# Side-chain edits in a minibinder against a Rhodospirillaceae DNA transposition protein

The site on this DNA transposition protein from Rhodospirillaceae posed a mixed chemical problem. Exposed nonpolar residues and a proline-rich loop lay alongside a helix studded with acidic groups, so a binder had to cover greasy surface while accommodating charge. All structures were modeled and all outcomes computed, so every effect on binding is a prediction rather than a measurement.

Target sequence: MKARGDTRTLSLLDWEPPPVVHRFDSEQVRAASLRAQVSKAVALALRDCPRSREDIAEAMSLYLGEAVGAGTLDAYASESREDRVINVVRLAALIHATGDMRLLQMLAEPFGHMVVEARHREDIEEIIDLDRRAEVADYLDQLDQRIETRRRRRRGAR

The starting binder had 86 residues and met the target with two helices: NKKLKKLEKLLKKYEKKFEKAKKKYFKYFKEYNEYLKKGGKPSSRKAIILQLKMQYLRFKIAKLTKKIKKVLKKLEKEEEKEEKKQ

Backbone model:
């Protein structure tokens, strides 16, 4: 019986690496729309932050130079307030006030990007370069095996 | 018939890359946990480098998953074409 995406392929697709990066748990932000996902993420950031809503709102207000009320934060965190989606400028202020980089990582993930601290830029660049070097080395090994296979066939032929 | 063989070869290539990335991920995951078990701090440079390696591999695996799914869709379409030619 011919199977498309055999059992081994399907088991690969069912596996997810255990999380070790700072991100929202997928189950905690799962929603029918991006708008709802953002609202859930804001709610989690506010919940997990040790500062009160009032302190967060005050920090955001100082950062922006305009008033942001604690009730406004509650509106952004509410899935039922679909007309009150946090804008990008206020999201930046929320990240500043909470220090919660999971908010930025959430936006980056669908585009295949990851958020790392600037002080680790050279470390991540080296990790990427070493992985690319390993891929080139694998390709060179592949070519070497093909060349040796051809040489063996000629030595076996009289 | 050539399209099927090309797609099957491509699928095997991505599966091999996926397995290598998964193996590396678990290697770093094990190193990270053993380091912490021996009293290593999560904020240390060694722990951070291991976390960055694992984070990079998570994104690499996600990209390979998308490629595998795309090839599987193309294989299904080519198999339907072959069946309809009978």
């Amino acid at each position: 019986m011919k199977a498309r995406g055999d059992t081994r392929t399907l088991s690969l697709l069912d596996w997810e690496p255990p999380p070790v990066v700072h991100r929202f748990d997928s189950e905690q932000v799962r929603a029918a729309s991006l708008r709802a996902q953002v609202s859930k993420a804001v709610a989690l950031a506010l919940r997990d932050c040790p500062r009160s809503r009032e302190d967060i709102a005050e920090a955001m207000s100082l950062y922006l130079g305009e008033a942001v009320g604690a009730g406004t934060l509650d509106a952004y965190a509410s899935e039922s307030r679909e007309d009150r989606v946090i804008n990008v400028v206020r999201l930046a202020a929320l990240i500043h006030a909470t220090g919660d980089m999971r908010l930025l990582q959430m936006l980056a993930e669908p585009f295949g990007h990851m958020v790392v601290e600037a002080r680790h830029r050279e470390d991540i660049e080296e990790i990427i370069d070493l992985d690319r070097r390993a891929e080139v080395a694998d390709y060179l090994d592949q070519l070497d095996q093909r060349i040796e296979t051809r040489r063996r066939r000629r030595r076996g032929a009289r | 018939n050539k399209k099927l063989k090309k797609l099957e070869k491509l699928l095997k290539k991505y599966e091999k890359k996926f397995e290598k990335a998964k193996k590396k991920y678990f290697k770093y995951f094990k190193e990270y946990n053993e380091y912490l078990k021996k009293g290593g701090k999560p904020s240390s440079r060694k722990a951070i480098i291991l976390q960055l390696k694992m984070q990079y591999l998570r994104f690499k695996i996600a990209k390979l998953t998308k490629k595998i799914k795309k090839v599987l869709k193309k294989l299904e379409k080519e198999e339907e074409k072959e069946e309809k030619k009978q």

Each variant was compared with the baseline, the best design up to that point. Edits always refer to binder positions.

## R45K/I48E/F59N

In the binder's second helix, Arg45 formed a salt bridge with target Asp123, Ile48 rested against target His120, and Phe59 covered target Glu109, Gly112, His113 and Met114. With these edits, the baseline remained by far the better predicted binder. The variant could not be placed reliably on the target, possibly because two nonpolar contact residues had become polar.

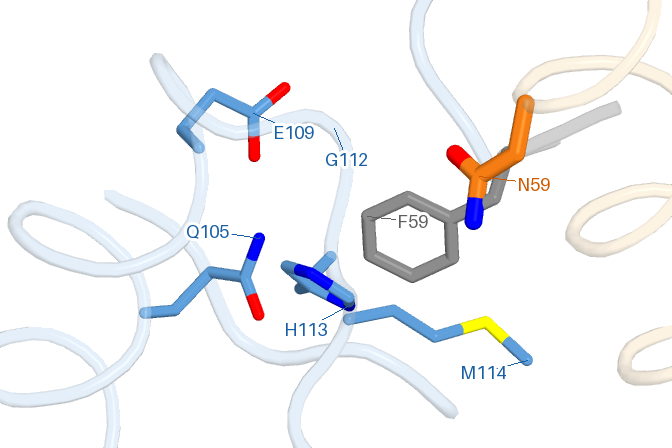
F59N near target Glu109, Gly112, His113 and Met114, with the old side chain gray, the new one orange and target residues blue. These views use one predicted model apiece and draw its polar contacts as dashes; the discussion ignores those that don't recur across predictions.

## K22W/I48F/L75W

Lys22, in the first helix, lay against target Trp15, Ile48 met target His120, and Leu75 had no consistent partner. Together, the edits were a large predicted setback. No dependable complex emerged. The aromatic bulk may have crowded the interface, although no single edit could be blamed.

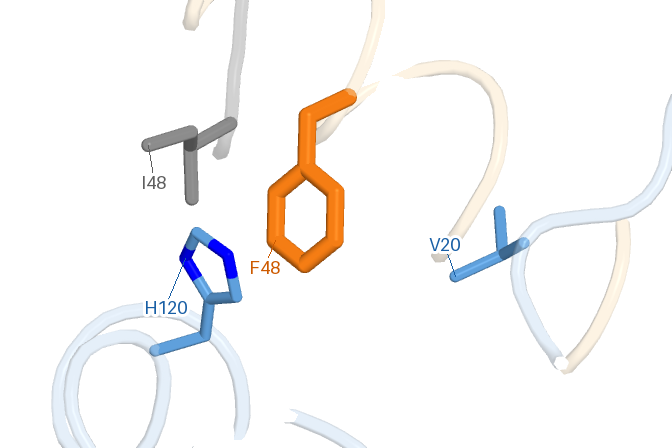
I48F beside target Val20 and His120.

## R45W/E79Q

Arg45 paired with target Asp123, while Glu79, far along the second helix, only grazed target Lys2 and Arg4. The modeled hold became much looser, and the binder's placement was uncertain. Since Glu79 had contributed little contact, loss of the charge pair at position 45 was the likelier cause.

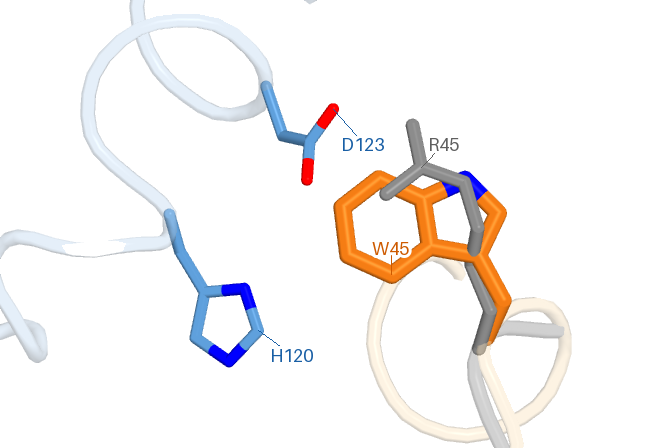
R45W near target His120 and Asp123, with the variant laid onto the earlier design's pose.

## K24V/K53V/R58Y

Lys24 formed a salt bridge with target Asp131, and Lys53 touched target Ile127. Arg58 hydrogen-bonded to the backbone of target Pro17 and Pro18 but sat near the like-charged target Arg23. This variant reduced predicted binding. Val53 still reached Ile127 and Tyr58 touched Pro17, but Val24 lost its partner and the binder moved, breaking the hydrogen bond from its Glu15 to target Thr9. The lost polar contacts may have outweighed new packing around target Val20.

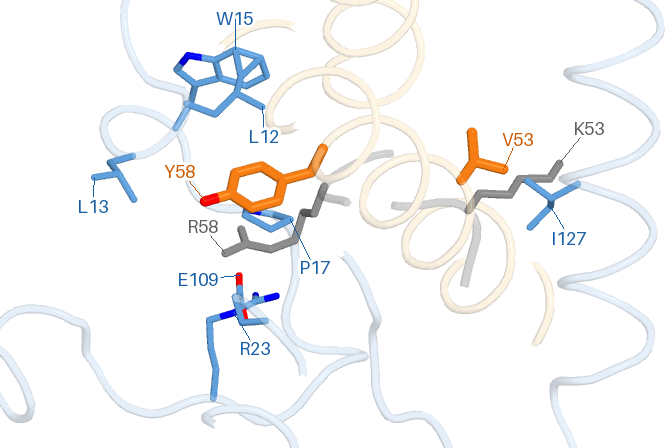
R58Y and K53V with target Trp15, Pro17, Arg23, Glu109 and Ile127.

## F59L/K69R

Phe59 spanned target Glu109 and the Gly112 to Met114 loop, and Lys69 leaned on target Leu13. The variant was predicted to outperform the baseline. Leu59 kept contact with Gly112 and His113, and Arg69 stayed against Leu13. Leucine may have fitted the loop more comfortably than a rigid ring, but the contacts did not explain the gain or apportion it. Both edits entered the baseline.

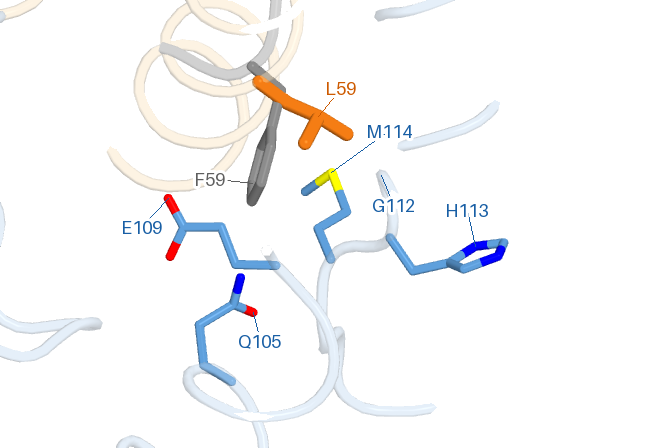
F59L beside target Glu109, Gly112, His113 and Met114.

## F18M/E79S

Phe18, in the first helix, sat against target Leu12 and Trp15. In the updated baseline, Glu79 formed a salt bridge with target Arg4. These edits were a predicted setback. Met18 only brushed Leu12, Ser79 only brushed target Met1, and binder Glu19 also left Leu12. A flexible methionine probably covered this nonpolar patch less well than the ring, though the lost salt bridge could have contributed.

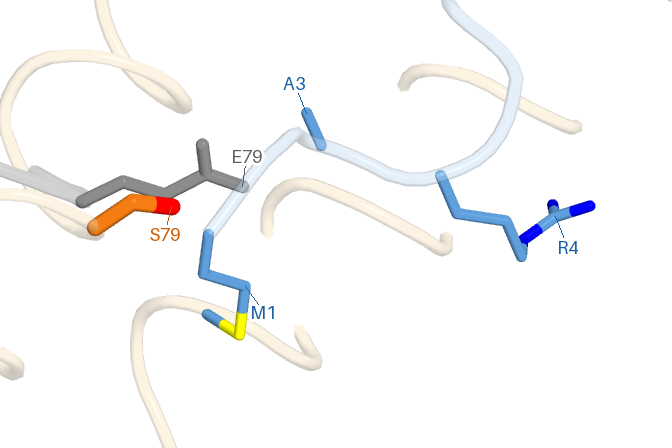
E79S near target Met1, Ala3 and Arg4.

## F29L/R58M/E79S

Phe29 touched target Pro18, and Glu79 paired with target Arg4. Arg58 engaged target Glu16, Pro17, Pro18 and Arg23. The predicted hold was neither tighter nor looser, and the baseline was kept. Leu29 and Ser79 had no lasting partners, and Met58 scarcely reached Arg23. Relief of repulsion from Arg23 may have offset the losses. Tolerance of E79S here pointed toward F18M as the earlier liability.

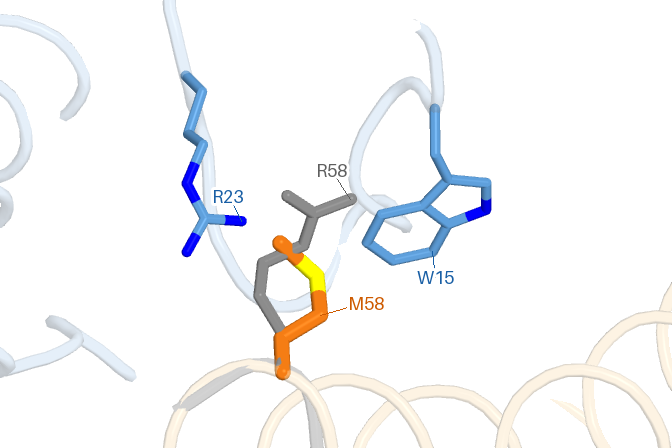
R58M near target Trp15 and Arg23, with the old binder laid onto the new pose.

## R45K/I61F/E79V

Arg45 and Glu79 formed salt bridges with target Asp123 and Arg4, respectively, while Ile61 touched target Trp15. The variant did essentially nothing to predicted binding and was not retained. Lys45 preserved the Asp123 bridge, Phe61 reached Trp15 and target Pro17, and Val79 met target Ala3. Lysine thus seemed an adequate cation at position 45, shifting suspicion for the first variant's result toward I48E or F59N.

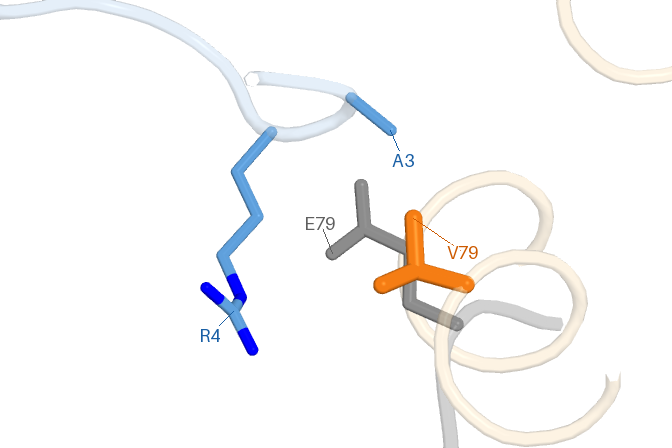
E79V beside target Ala3 and Arg4.

## E19V/L59V

Glu19 lay against target Leu12, and Leu59 against target Gly112 and His113. The baseline remained the better predicted binder. Val19 kept the Leu12 contact, but Val59 fell out of reach of the loop, and binder Gln55 lost its hydrogen bonds to target Gln105 and the Val115 backbone. Valine was probably too short for position 59.

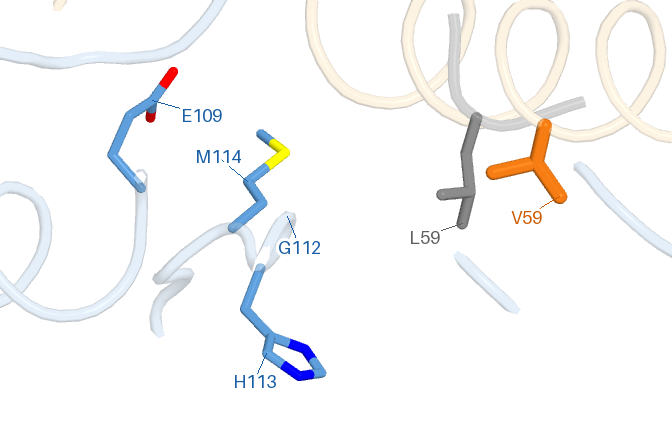
L59V near target Glu109, Gly112, His113 and Met114.

## M54Q/R58Y/L75K

Met54 touched target Val20, Arg58 engaged the target's Glu16 to Pro18 stretch and Arg23, and Leu75 touched target Arg4. The combination was predicted to be neutral and was set aside. Tyr58 lay against Arg23, while Gln54 and Lys75 had no consistent contacts. The binder settled differently, and new contacts with Val20 may have balanced those lost at target Thr9 and Leu12.

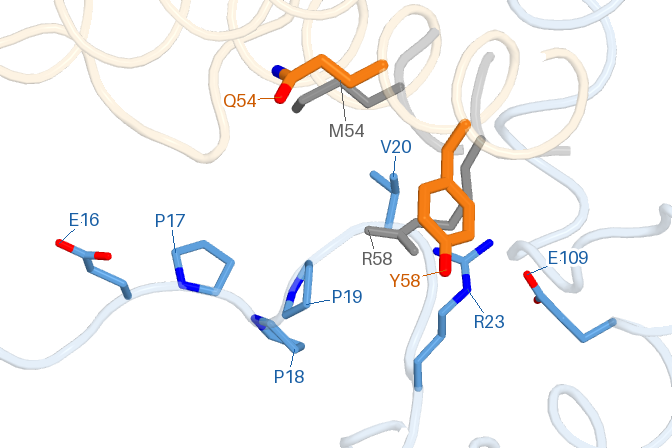
R58Y and M54Q with target Glu16, Pro17, Pro18, Val20 and Arg23.

## R45F/K60M/E79L

All three original residues formed salt bridges: Arg45 with target Asp123, Lys60 with target Asp131 and Glu135, and Glu79 with target Arg4. The predicted hold became far looser, with no trustworthy binding arrangement. Because Glu79 had been replaceable elsewhere, removing two cations from opposite the acidic helix was the more plausible cause.

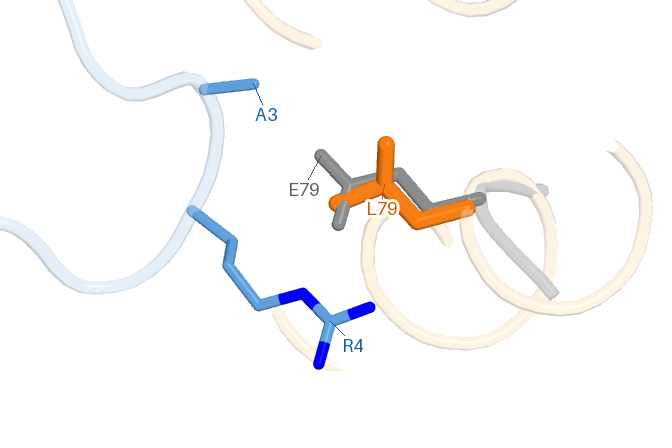
E79L near target Ala3 and Arg4, with the variant laid onto the earlier design's pose.

## Y32R/R45L

Tyr32, in the first helix, had no regular target partner, whereas Arg45 paired with target Asp123. This variant sharply reduced predicted binding and could not be positioned with confidence. An effect of Y32R was not excluded, but every uncharged replacement at position 45 had accompanied a large decline, suggesting a need for positive charge there.

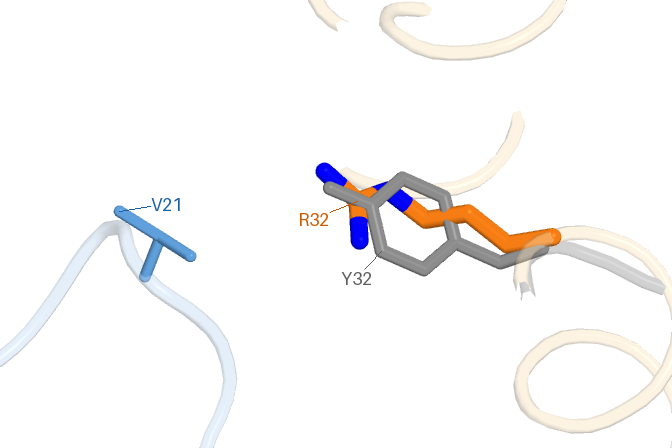
Y32R near target Val21, with the variant laid onto the earlier design's pose.

## E19D/Q55K/L72E

Glu19 touched target Leu12, and Leu72 touched target Arg4 and Thr9. Gln55 lay against target Met114 and hydrogen-bonded to target Gln105 and the Val115 backbone. The baseline was predicted to bind far better than this variant, whose placement was unresolved. Lysine cannot both donate and accept hydrogen bonds as an amide does, which may have mattered at position 55, but the other edits could also have disturbed packing.

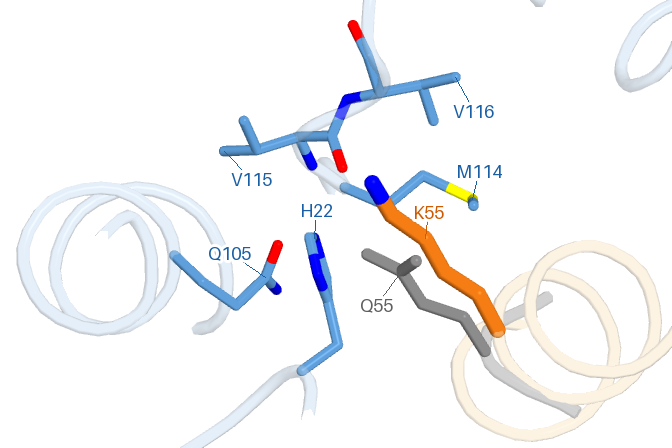
Q55K among target His22, Gln105, Met114 and Val115, with the variant laid onto the earlier design's pose.

## K20I/K22E/R58N

Lys20 paired with target Asp138, Lys22 touched target Trp15, and Arg58 engaged the proline-rich loop. The edits were a neutral change for predicted binding and were dropped. Ile20 grazed Asp138, while Glu22 and Asn58 lacked stable contacts. The binder shifted, gaining contact with target Val20 at the expense of target Thr9 and Leu12, which may have compensated.

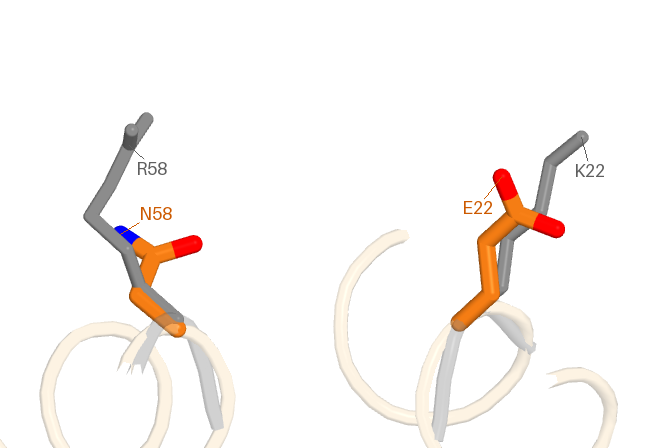
R58N and K22E, with the old binder laid onto the new pose and no target residue close enough to be drawn.

## E8F/I49K

Glu8, early in the first helix, had no consistent target contact, and Ile49 touched target Asp123. The modeled hold was about the same, so the baseline stood. Phe8 found no partner, and Lys49 lay against Asp123 without forming a salt bridge. Binder Lys12 gained a bridge to target Asp6, with no evident net benefit.

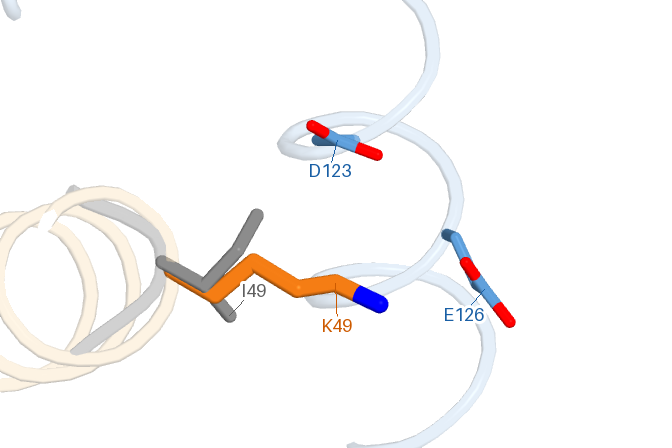
I49K beside target Asp123 and Glu126.

## E15Y/I49R/L75W

Glu15 hydrogen-bonded to target Thr9 and touched target Leu12, near the like-charged target Asp6. Ile49 met target Asp123, and Leu75 met target Arg4. The variant left predicted binding essentially unchanged and was not kept. Arg49 formed salt bridges with Asp123 and target Glu126, but neither new aromatic found a partner. The binder moved, and reduced first-helix contact with target Leu12 and Trp15 may have canceled any electrostatic gain.

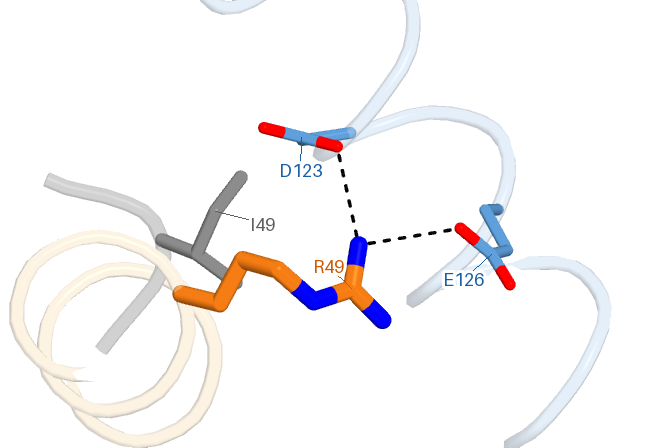
I49R beside target Asp123 and Glu126.

## F26L/R58Y/L75I

Phe26 rested on target Trp15 and Pro18, and Leu75 on target Arg4. Arg58 bonded to target Glu16 and the Pro17 and Pro18 backbone, close to target Arg23. The variant was predicted to outperform the baseline, and all three edits were carried forward. Leu26 kept both contacts, while Ile75 had none that persisted. Tyr58 lay against Pro17, Arg23 and target Glu109 and hydrogen-bonded to Arg23, plausibly replacing repulsion with attraction. However, R58Y had also appeared in a weaker and a neutral variant, so any benefit seemed to depend on the accompanying edits.

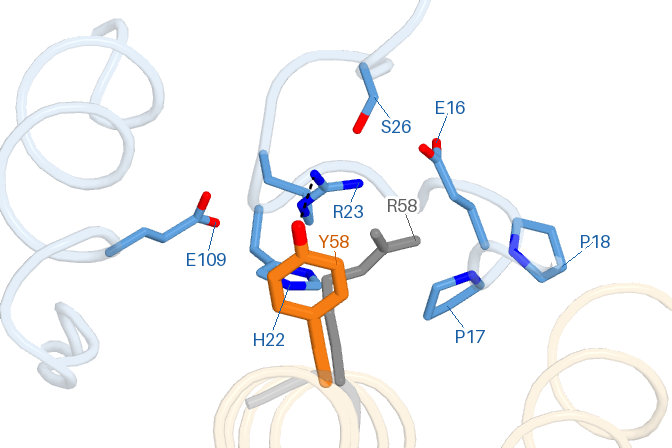
R58Y among target Glu16, Pro17, Pro18, Arg23 and Glu109.

## F29W/Y56N

Phe29 touched target Pro18 and Val20. Tyr56 covered target Met114, Ile127 and Ile128 and hydrogen-bonded to target Asp131. These edits were a large predicted setback, leaving no reliable model of the complex. Asparagine probably could not replace both the ring's packing and the hydroxyl's reach, although Trp29 may also have crowded the loop.

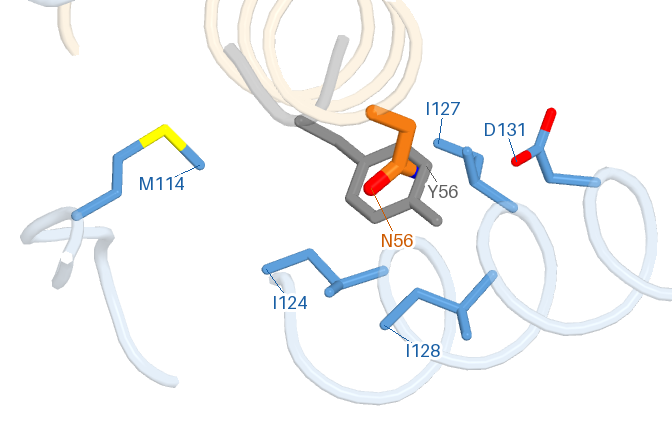
Y56N near target Met114, Ile124, Ile127, Ile128 and Asp131.

## The best design

The best design combined F26L/R58Y/F59L/K69R/L75I. It was predicted to bind far better than the starting design, and its interface was modeled with confidence.

Final sequence: NKKLKKLEKLLKKYEKKFEKAKKKYLKYFKEYNEYLKKGGKPSSRKAIILQLKMQYLYLKIAKLTKKIRKVLKKIEKEEEKEEKKQ

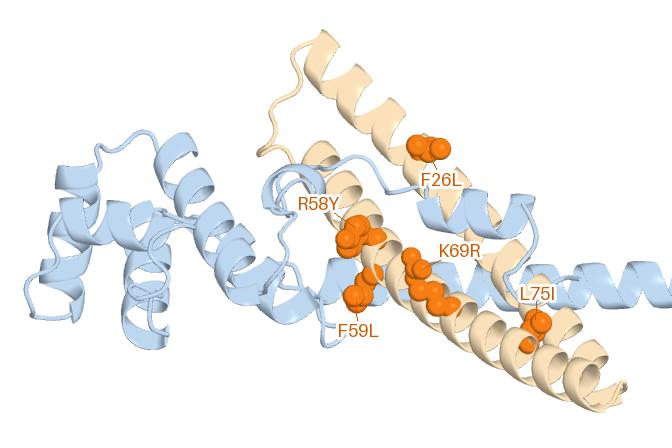
The final complex, with the target pale blue, the binder pale orange and side chains that differ from the start shown as orange spheres.

## What the target asks of a binder

Edits were always tested in combination, so these preferences are inferences. Opposite the target's acidic helix, the predictions favor arginine or lysine at binder position 45 for Asp123, and keeping Lys24 and Lys60 for Asp131 and Glu135. They also favor retaining binder Tyr56, whose ring covered the target's Ile127 and Ile128, and binder Gln55, whose amide bonded to the target's Gln105 and Val115 backbone.

On the nonpolar surfaces, the predictions favor binder Phe18 against target Leu12 and Trp15, Leu26 against target Trp15 and Pro18, Ile48 against target His120, and Leu59 against the target's Gly112 to Met114 loop. Tyrosine at position 58 suited target Arg23 in the best design, though that position was permissive.

The predictions disfavor uncharged residues at 45, short or polar ones at 59, an acidic or aromatic one at 48, and loss of the ring at 18 or 56. Positions 8, 49, 75 and 79 tolerated change, and extra salt bridges did not by themselves ensure better predicted binding.